User: The target is an aspartate/glutamate/uridylate kinase domain-containing protein from Gammaproteobacteria.

Target sequence: MSVIIIKLGGSLMRSAELSSWLKSINSVSINSNIIIVPGGGEFADSVRSLQKTHELGDVTAHKMALLAMCQYGYLLAGMNSKLYIVDGIDLLPSHLGKNVPLIWLPTALIDDDSEIAANWDFTSDSIALWLATKLSATKLVLVKSVELNDAKESIRNHINNHSIDQGFQKLSELYQGEILFFEKSQASNLLDLI

Starting nanobody, numbered sequentially along the chain: QVQLQESGGGLVQAGGSLRLSCAASGSTFGLNTMDWDRQAPGKQRELVATINILGNANYADSVKGRFTISRDNAKNTVYLQMNSLKPEDTAVYYCNALVIPLSGTLTRYWGQGTQVTVSS

In silico complex, binder last:
């Protein structure tokens, strides 16, 4: 049973396309194990602003950003009752194979200060890639606001544009599945992955 | 910063059974594949069984059909059920785990080992 991870970024939060993505995910989940990793969206933007305003330490700000991902996860679940929230890592494998798309909340990270302190420069894309590596997912789909032409070029551009995310680079060398970049209007193309 | 604690080893007669357990503790966020290896006196360490986070298992040819590896992700524990034991299975059995943190830098942790002795 293949696992496909789909990271729904913050650029979708206010878009008309978000509903289309959730419908396509429901359709694909009939034949594949789908796990949604929510981005932080506007919730994470507020964390960054408050960190600057109050000069918050990186560990505190990162915990808030992980909670921002959780808030977006609940927003997605509120929009579509077929999505099932899975909190943390330990029970995630037991929910696979049930033809129900899962929303994964990264709550296990919140209490691991050594991971947080060591990895402040990572992004929600890095968290999604880490999960894909952990579960040996066959595909990782990253939904972007702009179209990218080539998977290798897109990965190189992603690393260069986020320049300091060394975790993403190392994880991408470990990950054996496909990394796919979809533009937000390409929700129907998700059906072609099955 | 993962600690692995094996238990369940001991002395058993040929044809008997044992169940080994290995519990992982500490920073288990990145816990991934868990393995059982063994080392008989005067021999090189060999892989016995491996299991990934999804429960997919693989076995050495010498133990296929007799040994079963399983895991409980909620308890971060791996088990080795050893049936139809032979004197050739006498060894120290080591639990080990691959840990993949967010940094992407892999580390493998090892337990101290547990002795299994199969008498004829």

Reply: All structures and binding effects discussed here are computed predictions, not experimental findings.

User: What does the first trial, I53K in CDR2, do?

Reply: It is predicted to destabilize the complex. Binder I53 rests against target K134 and L135, whereas the variant has no reliable binding pose. Lysine probably gives up hydrophobic contact while placing one positive charge beside another. The starting design remains the parent, the best design so far on which each trial builds.

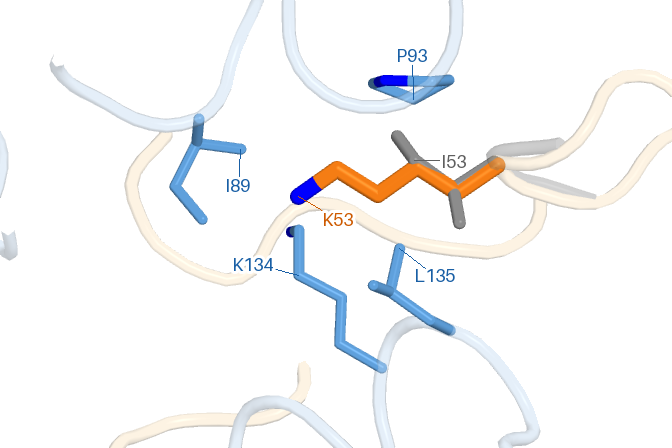
I53K overlaid on the parent's pose near target I89, P93, K134 and L135, with the old side chain gray, the new one orange and target residues blue. The close-ups each come from a single predicted structure, whose polar contacts are dashed; the description keeps to bonds found in a majority of the models.

User: What about P101R in CDR3?

Reply: This variant is superior by the score and becomes the parent. The proline only grazes target E115, W130 and L171, while arginine forms a salt bridge with E115. That pairing appears to outweigh two losses: binder L102's contact with target F122, and binder T105's hydrogen bond to target K170.

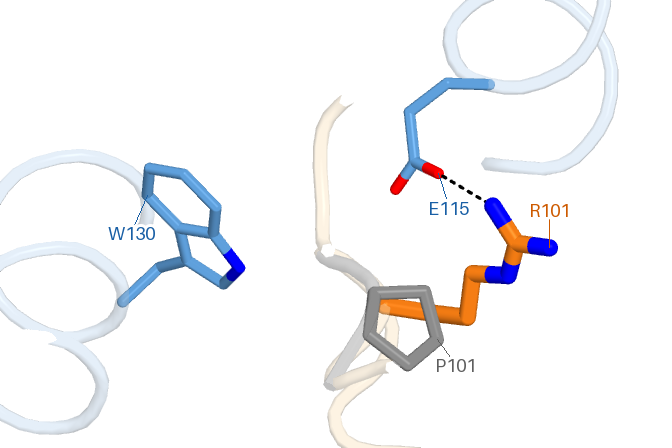
P101R beside target E115 and W130.

User: How does I53E fare together with L102N in CDR3?

Reply: The pair is far inferior by the score and is dropped. In the parent, I53 touches target K134, and L102 lies against target L109, E115, N119, I127 and W130. The variant cannot be placed with confidence. Both substitutions replace hydrophobic side chains with polar ones, so either could be responsible.

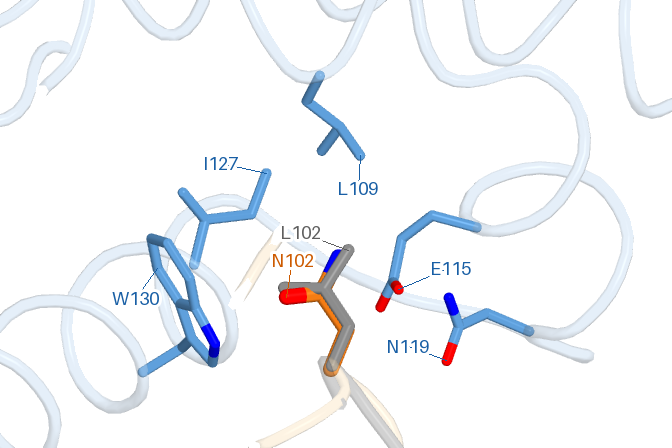
L102N overlaid on the parent's pose among target L109, E115, N119, I127 and W130.

User: And F29R in CDR1, with I53K and L54W in CDR2?

Reply: Together they are predicted to destabilize the complex greatly, so the parent stays. Binder F29 sits against a target patch that includes W104, A108, L109 and W130, while binder I53 meets target K134 and binder L54 meets target P93 and L135. No dependable pose emerges for the variant. I53K is unfavorable alone in the starting design, and charge at 29 or bulk at 54 may add to the cost.

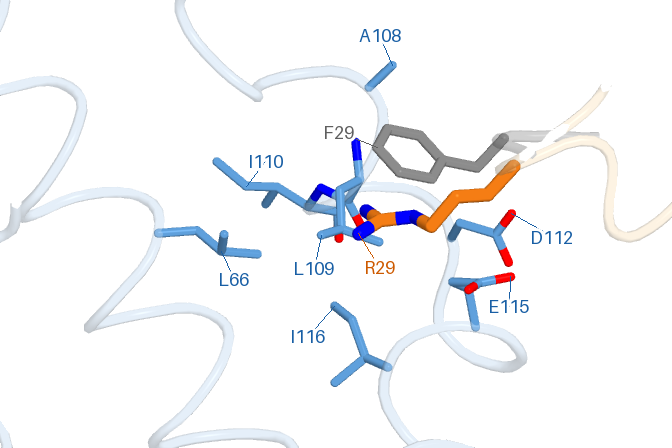
F29R overlaid on the parent's pose near target A108, L109, D112 and E115.

User: What does L102Q do by itself?

Reply: By the score it is far inferior, and leucine stays. Binder L102 contacts the hydrophobic target residues L109, I127 and W130, and its backbone hydrogen-bonds to target E115. With glutamine the pose becomes uncertain. Since nothing else changes, the loss traces to this position, probably because a polar amide suits that oily surface poorly.

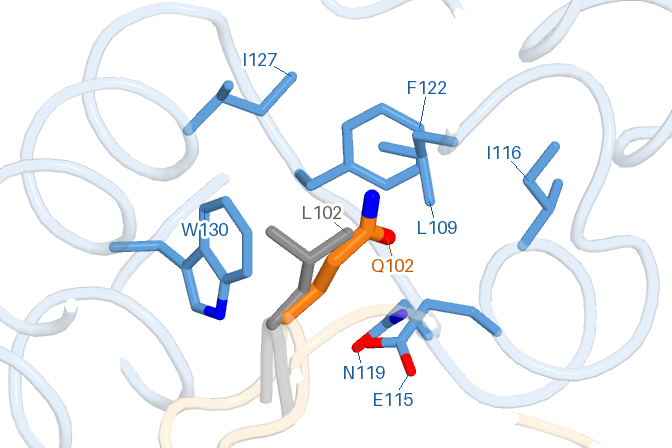
L102Q overlaid on the parent's pose among target L109, E115, I116, I127 and W130.

User: How about T28M and F29Y in CDR1?

Reply: The score is essentially unchanged, and the parent is kept. Binder T28 brushes target D112, and methionine finds no lasting contact. Tyrosine at 29 keeps target A108 and D112 but loses W104, L109, E115 and W130, and binder S27's hydrogen bond to target S114 also goes. The contacts do not explain why these losses cost so little.

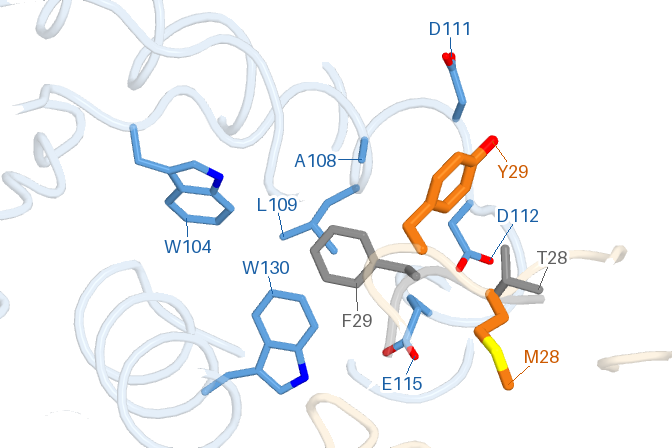
F29Y and T28M near target W104, A108, L109, D112 and W130.

User: What comes of N32E in CDR1 with L106Q in CDR3?

Reply: The pair is predicted to stabilize the complex greatly, and both substitutions enter the parent. Binder N32 only skims target T133 and K134, whereas glutamate lies against K134, where its negative charge may help, although no salt bridge appears. Glutamine at 106 keeps leucine's contact with target L174.

Other contacts shift too. Binder I53 trades target K134 for I89, and binder N56 now touches target M1 and hydrogen-bonds to its backbone. Binder S27 and S103 lose hydrogen bonds to target S114 and N119, respectively. Neither substitution can be credited alone.

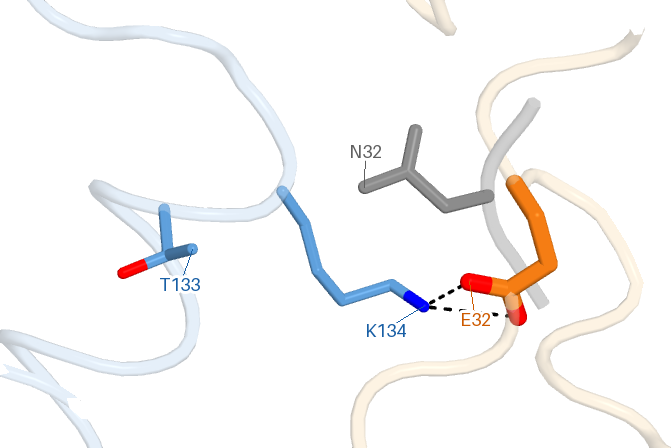
N32E beside target T133 and K134.

User: What happens with I100F in CDR3?

Reply: It is far inferior by the score and is not kept. Both residues make a backbone hydrogen bond to target W130, and phenylalanine adds packing against target W130, T133, L171 and L174. Meanwhile, binder Q106 loses its contact with L174. The ring may crowd its neighbors, but the contacts do not clearly account for so large a drop.

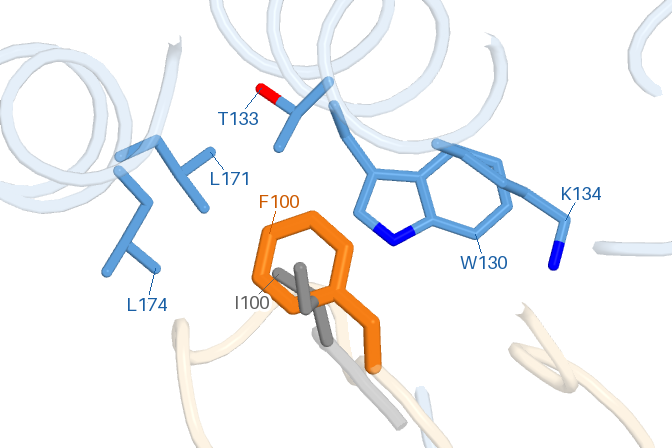
I100F among target W130, T133, K134, L171 and L174.

User: How do L31F and E32N in CDR1 fare with V99D in CDR3?

Reply: This set is predicted to stabilize the complex and is carried forward. Binder V99 has no persistent target contact, but aspartate forms a salt bridge with target K134. The restored N32 touches and hydrogen-bonds to the same lysine, which F31, like the leucine before it, only grazes. Binder I100 gains contact with target T133, while binder L102 loses target L109. The polar partners around K134 plausibly explain the gain, though no substitution is tested alone.

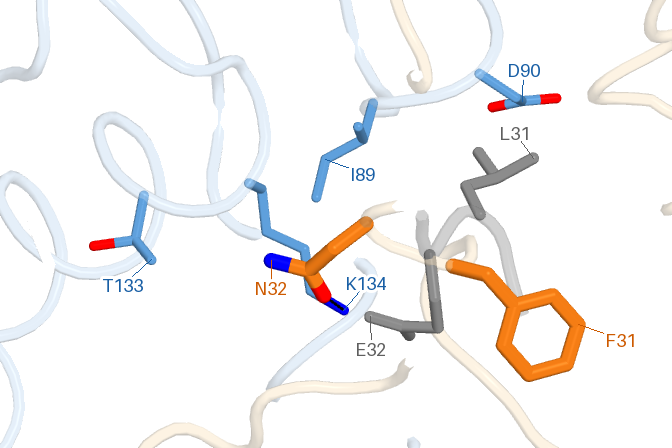
E32N and L31F near target I89, D90, T133 and K134.

User: What about F29V with T107Y in CDR3?

Reply: The result is superior by the score and becomes the parent. Valine at 29 keeps target A108 and W130, giving up the ring's contacts with L109, D112 and E115. Tyrosine at 107 lightly touches target E115, where threonine has no steady partner. These contacts offer no clear reason for the gain, but they suggest that position 29 does not need an aromatic ring.

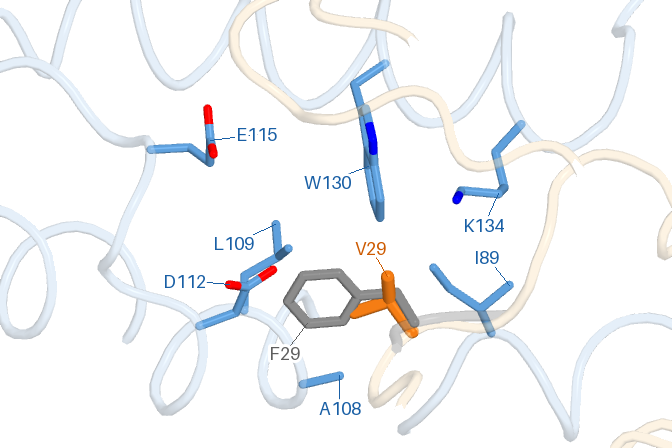
F29V near target A108, L109, D112, E115 and W130.

User: And I100G with S103I, both in CDR3?

Reply: They are predicted to destabilize the complex severely, and neither is kept. Binder I100 lies against target T133 and L174, with its backbone bonded to W130, and binder S103 hydrogen-bonds to target E115. The variant has no trustworthy pose. Glycine removes a packing side chain and may loosen the loop, while isoleucine lacks serine's hydroxyl, so either could matter.

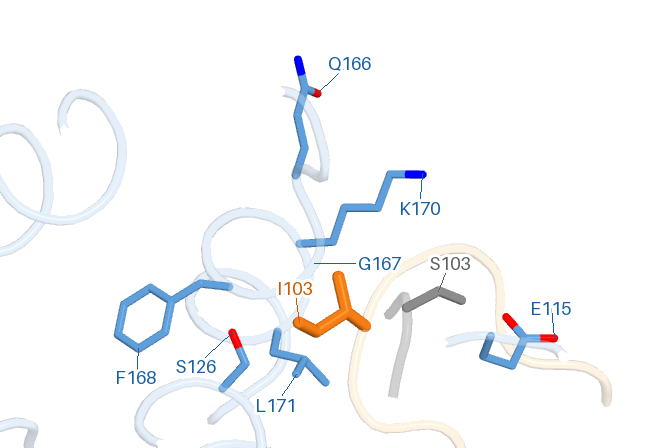
S103I overlaid on the parent's pose near target E115, S126, G167, K170 and L171.

User: What do L54Y and Y107N do?

Reply: The score rates this pair far inferior, so the parent stands. Tyrosine at 54 keeps leucine's contacts with target V3, L96 and L135 and adds a hydrogen bond to the L135 backbone. However, binder N56 loses its hydrogen bond to the backbone of target M1, and position 107 loses its light touch on target E115. The larger ring might displace CDR2, but its effect cannot be separated from that of Y107N.

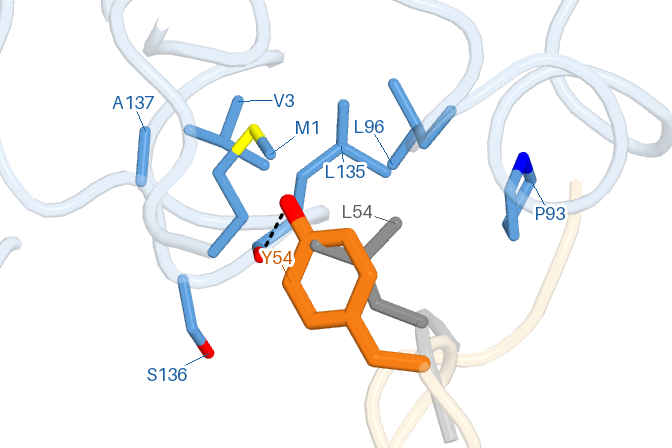
L54Y among target M1, V3, L96 and L135.

User: How does I100D with R101Y turn out?

Reply: It is predicted to destabilize the complex greatly and is discarded. In the parent, R101 forms a salt bridge with target D112, hydrogen-bonds to S114 and leans on E115. The variant's placement is uncertain. Tyrosine removes the positive charge facing this acidic loop, and aspartate would put a charge where binder I100 meets target T133 and L174. Both are plausible costs.

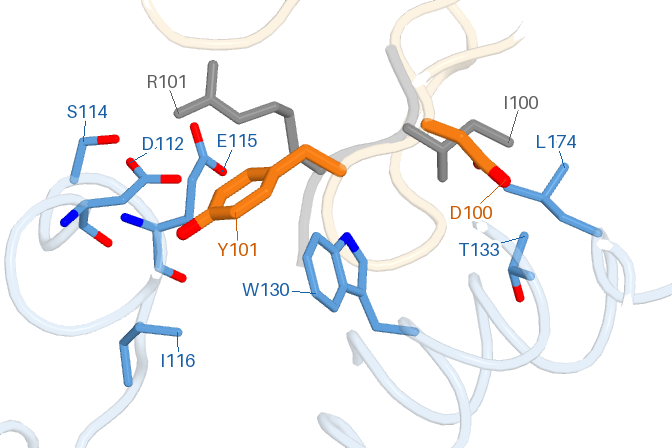
R101Y and I100D overlaid on the parent's pose near target D112, S114, E115, T133 and L174.

User: What about I53L with G104R in CDR3?

Reply: This variant is far inferior by the score, leaving the parent in place. Leucine at 53 keeps target I89 and L135 but loses K134. Binder G104 only skims target K170, L171 and L174, whereas arginine presses against G167, K170 and L171. Binder N32 also gains a hydrogen bond to the backbone of target T133. Repulsion from K170, loss of glycine's backbone freedom or the altered shape at 53 could outweigh the added contacts.

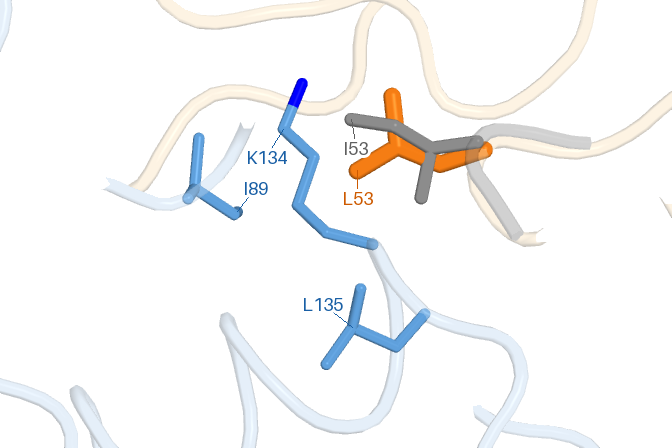
I53L beside target I89, K134 and L135.

User: What is the effect of N32Y, L102H and G104S?

Reply: The three are predicted to destabilize the complex sharply and are not adopted. In the parent, N32 hydrogen-bonds to target K134, L102 nestles against target I116, I127 and W130, and G104 grazes the target helix around L171. No convincing pose is found for the variant. A cost from polar histidine at 102 would agree with L102Q, though the other substitutions may contribute.

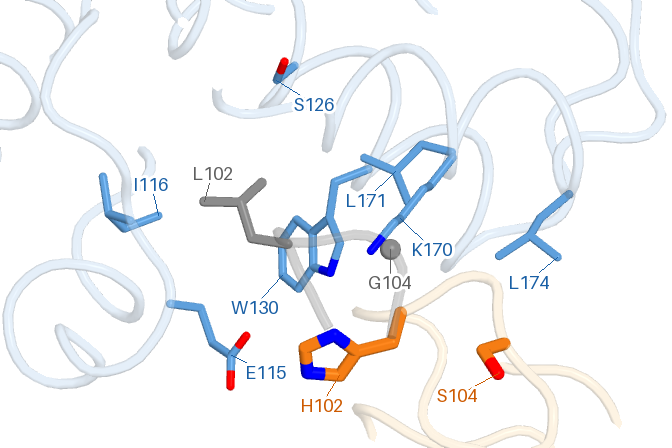
L102H and G104S overlaid on the parent's pose near target I116, W130, K170, L171 and L174.

User: Which design is best overall?

Reply: The best is the current parent: QVQLQESGGGLVQAGGSLRLSCAASGSTVGFNTMDWDRQAPGKQRELVATINILGNANYADSVKGRFTISRDNAKNTVYLQMNSLKPEDTAVYYCNALDIRLSGTQYRYWGQGTQVTVSS

It carries F29V, L31F, V99D, P101R, L106Q and T107Y, with position 32 back to asparagine. It is far superior to the start by the score, and its interface is predicted with confidence.

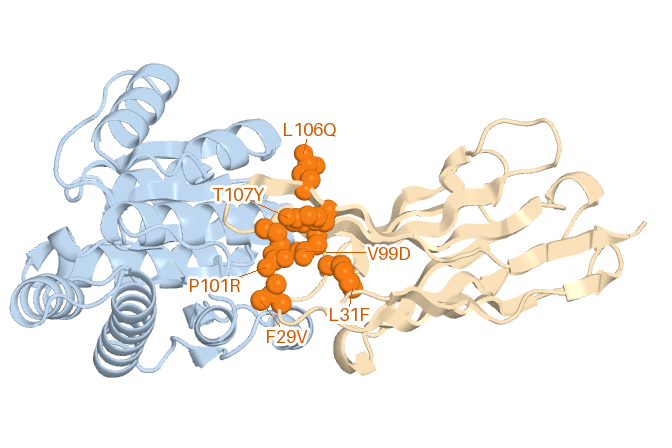
The whole final complex, with the target pale blue, the binder pale orange and side chains that differ from the start as orange spheres.

User: What does this target want from a binder?

Reply: The predictions favor aliphatic side chains on its hydrophobic patches. Binder L102 against target I116, I127 and W130, I100 against target T133 and L174, and I53 against target I89, K134 and L135 each have support from a single substitution. Leucine at binder position 54 and valine at 29 also fit, though that evidence comes from combined substitutions.

They also favor complementary charges nearby: binder R101 facing the target's acidic D112 and E115, and, less certainly, binder D99 and N32 around target K134. Binder position 106 accepts glutamine while keeping contact with target L174.

The predictions argue against polar residues at binder position 102, lysine at 53 and phenylalanine at 100. Combinations that put a large ring at 54, shrink I100 or replace G104 also fare poorly, even in cases where they add contacts.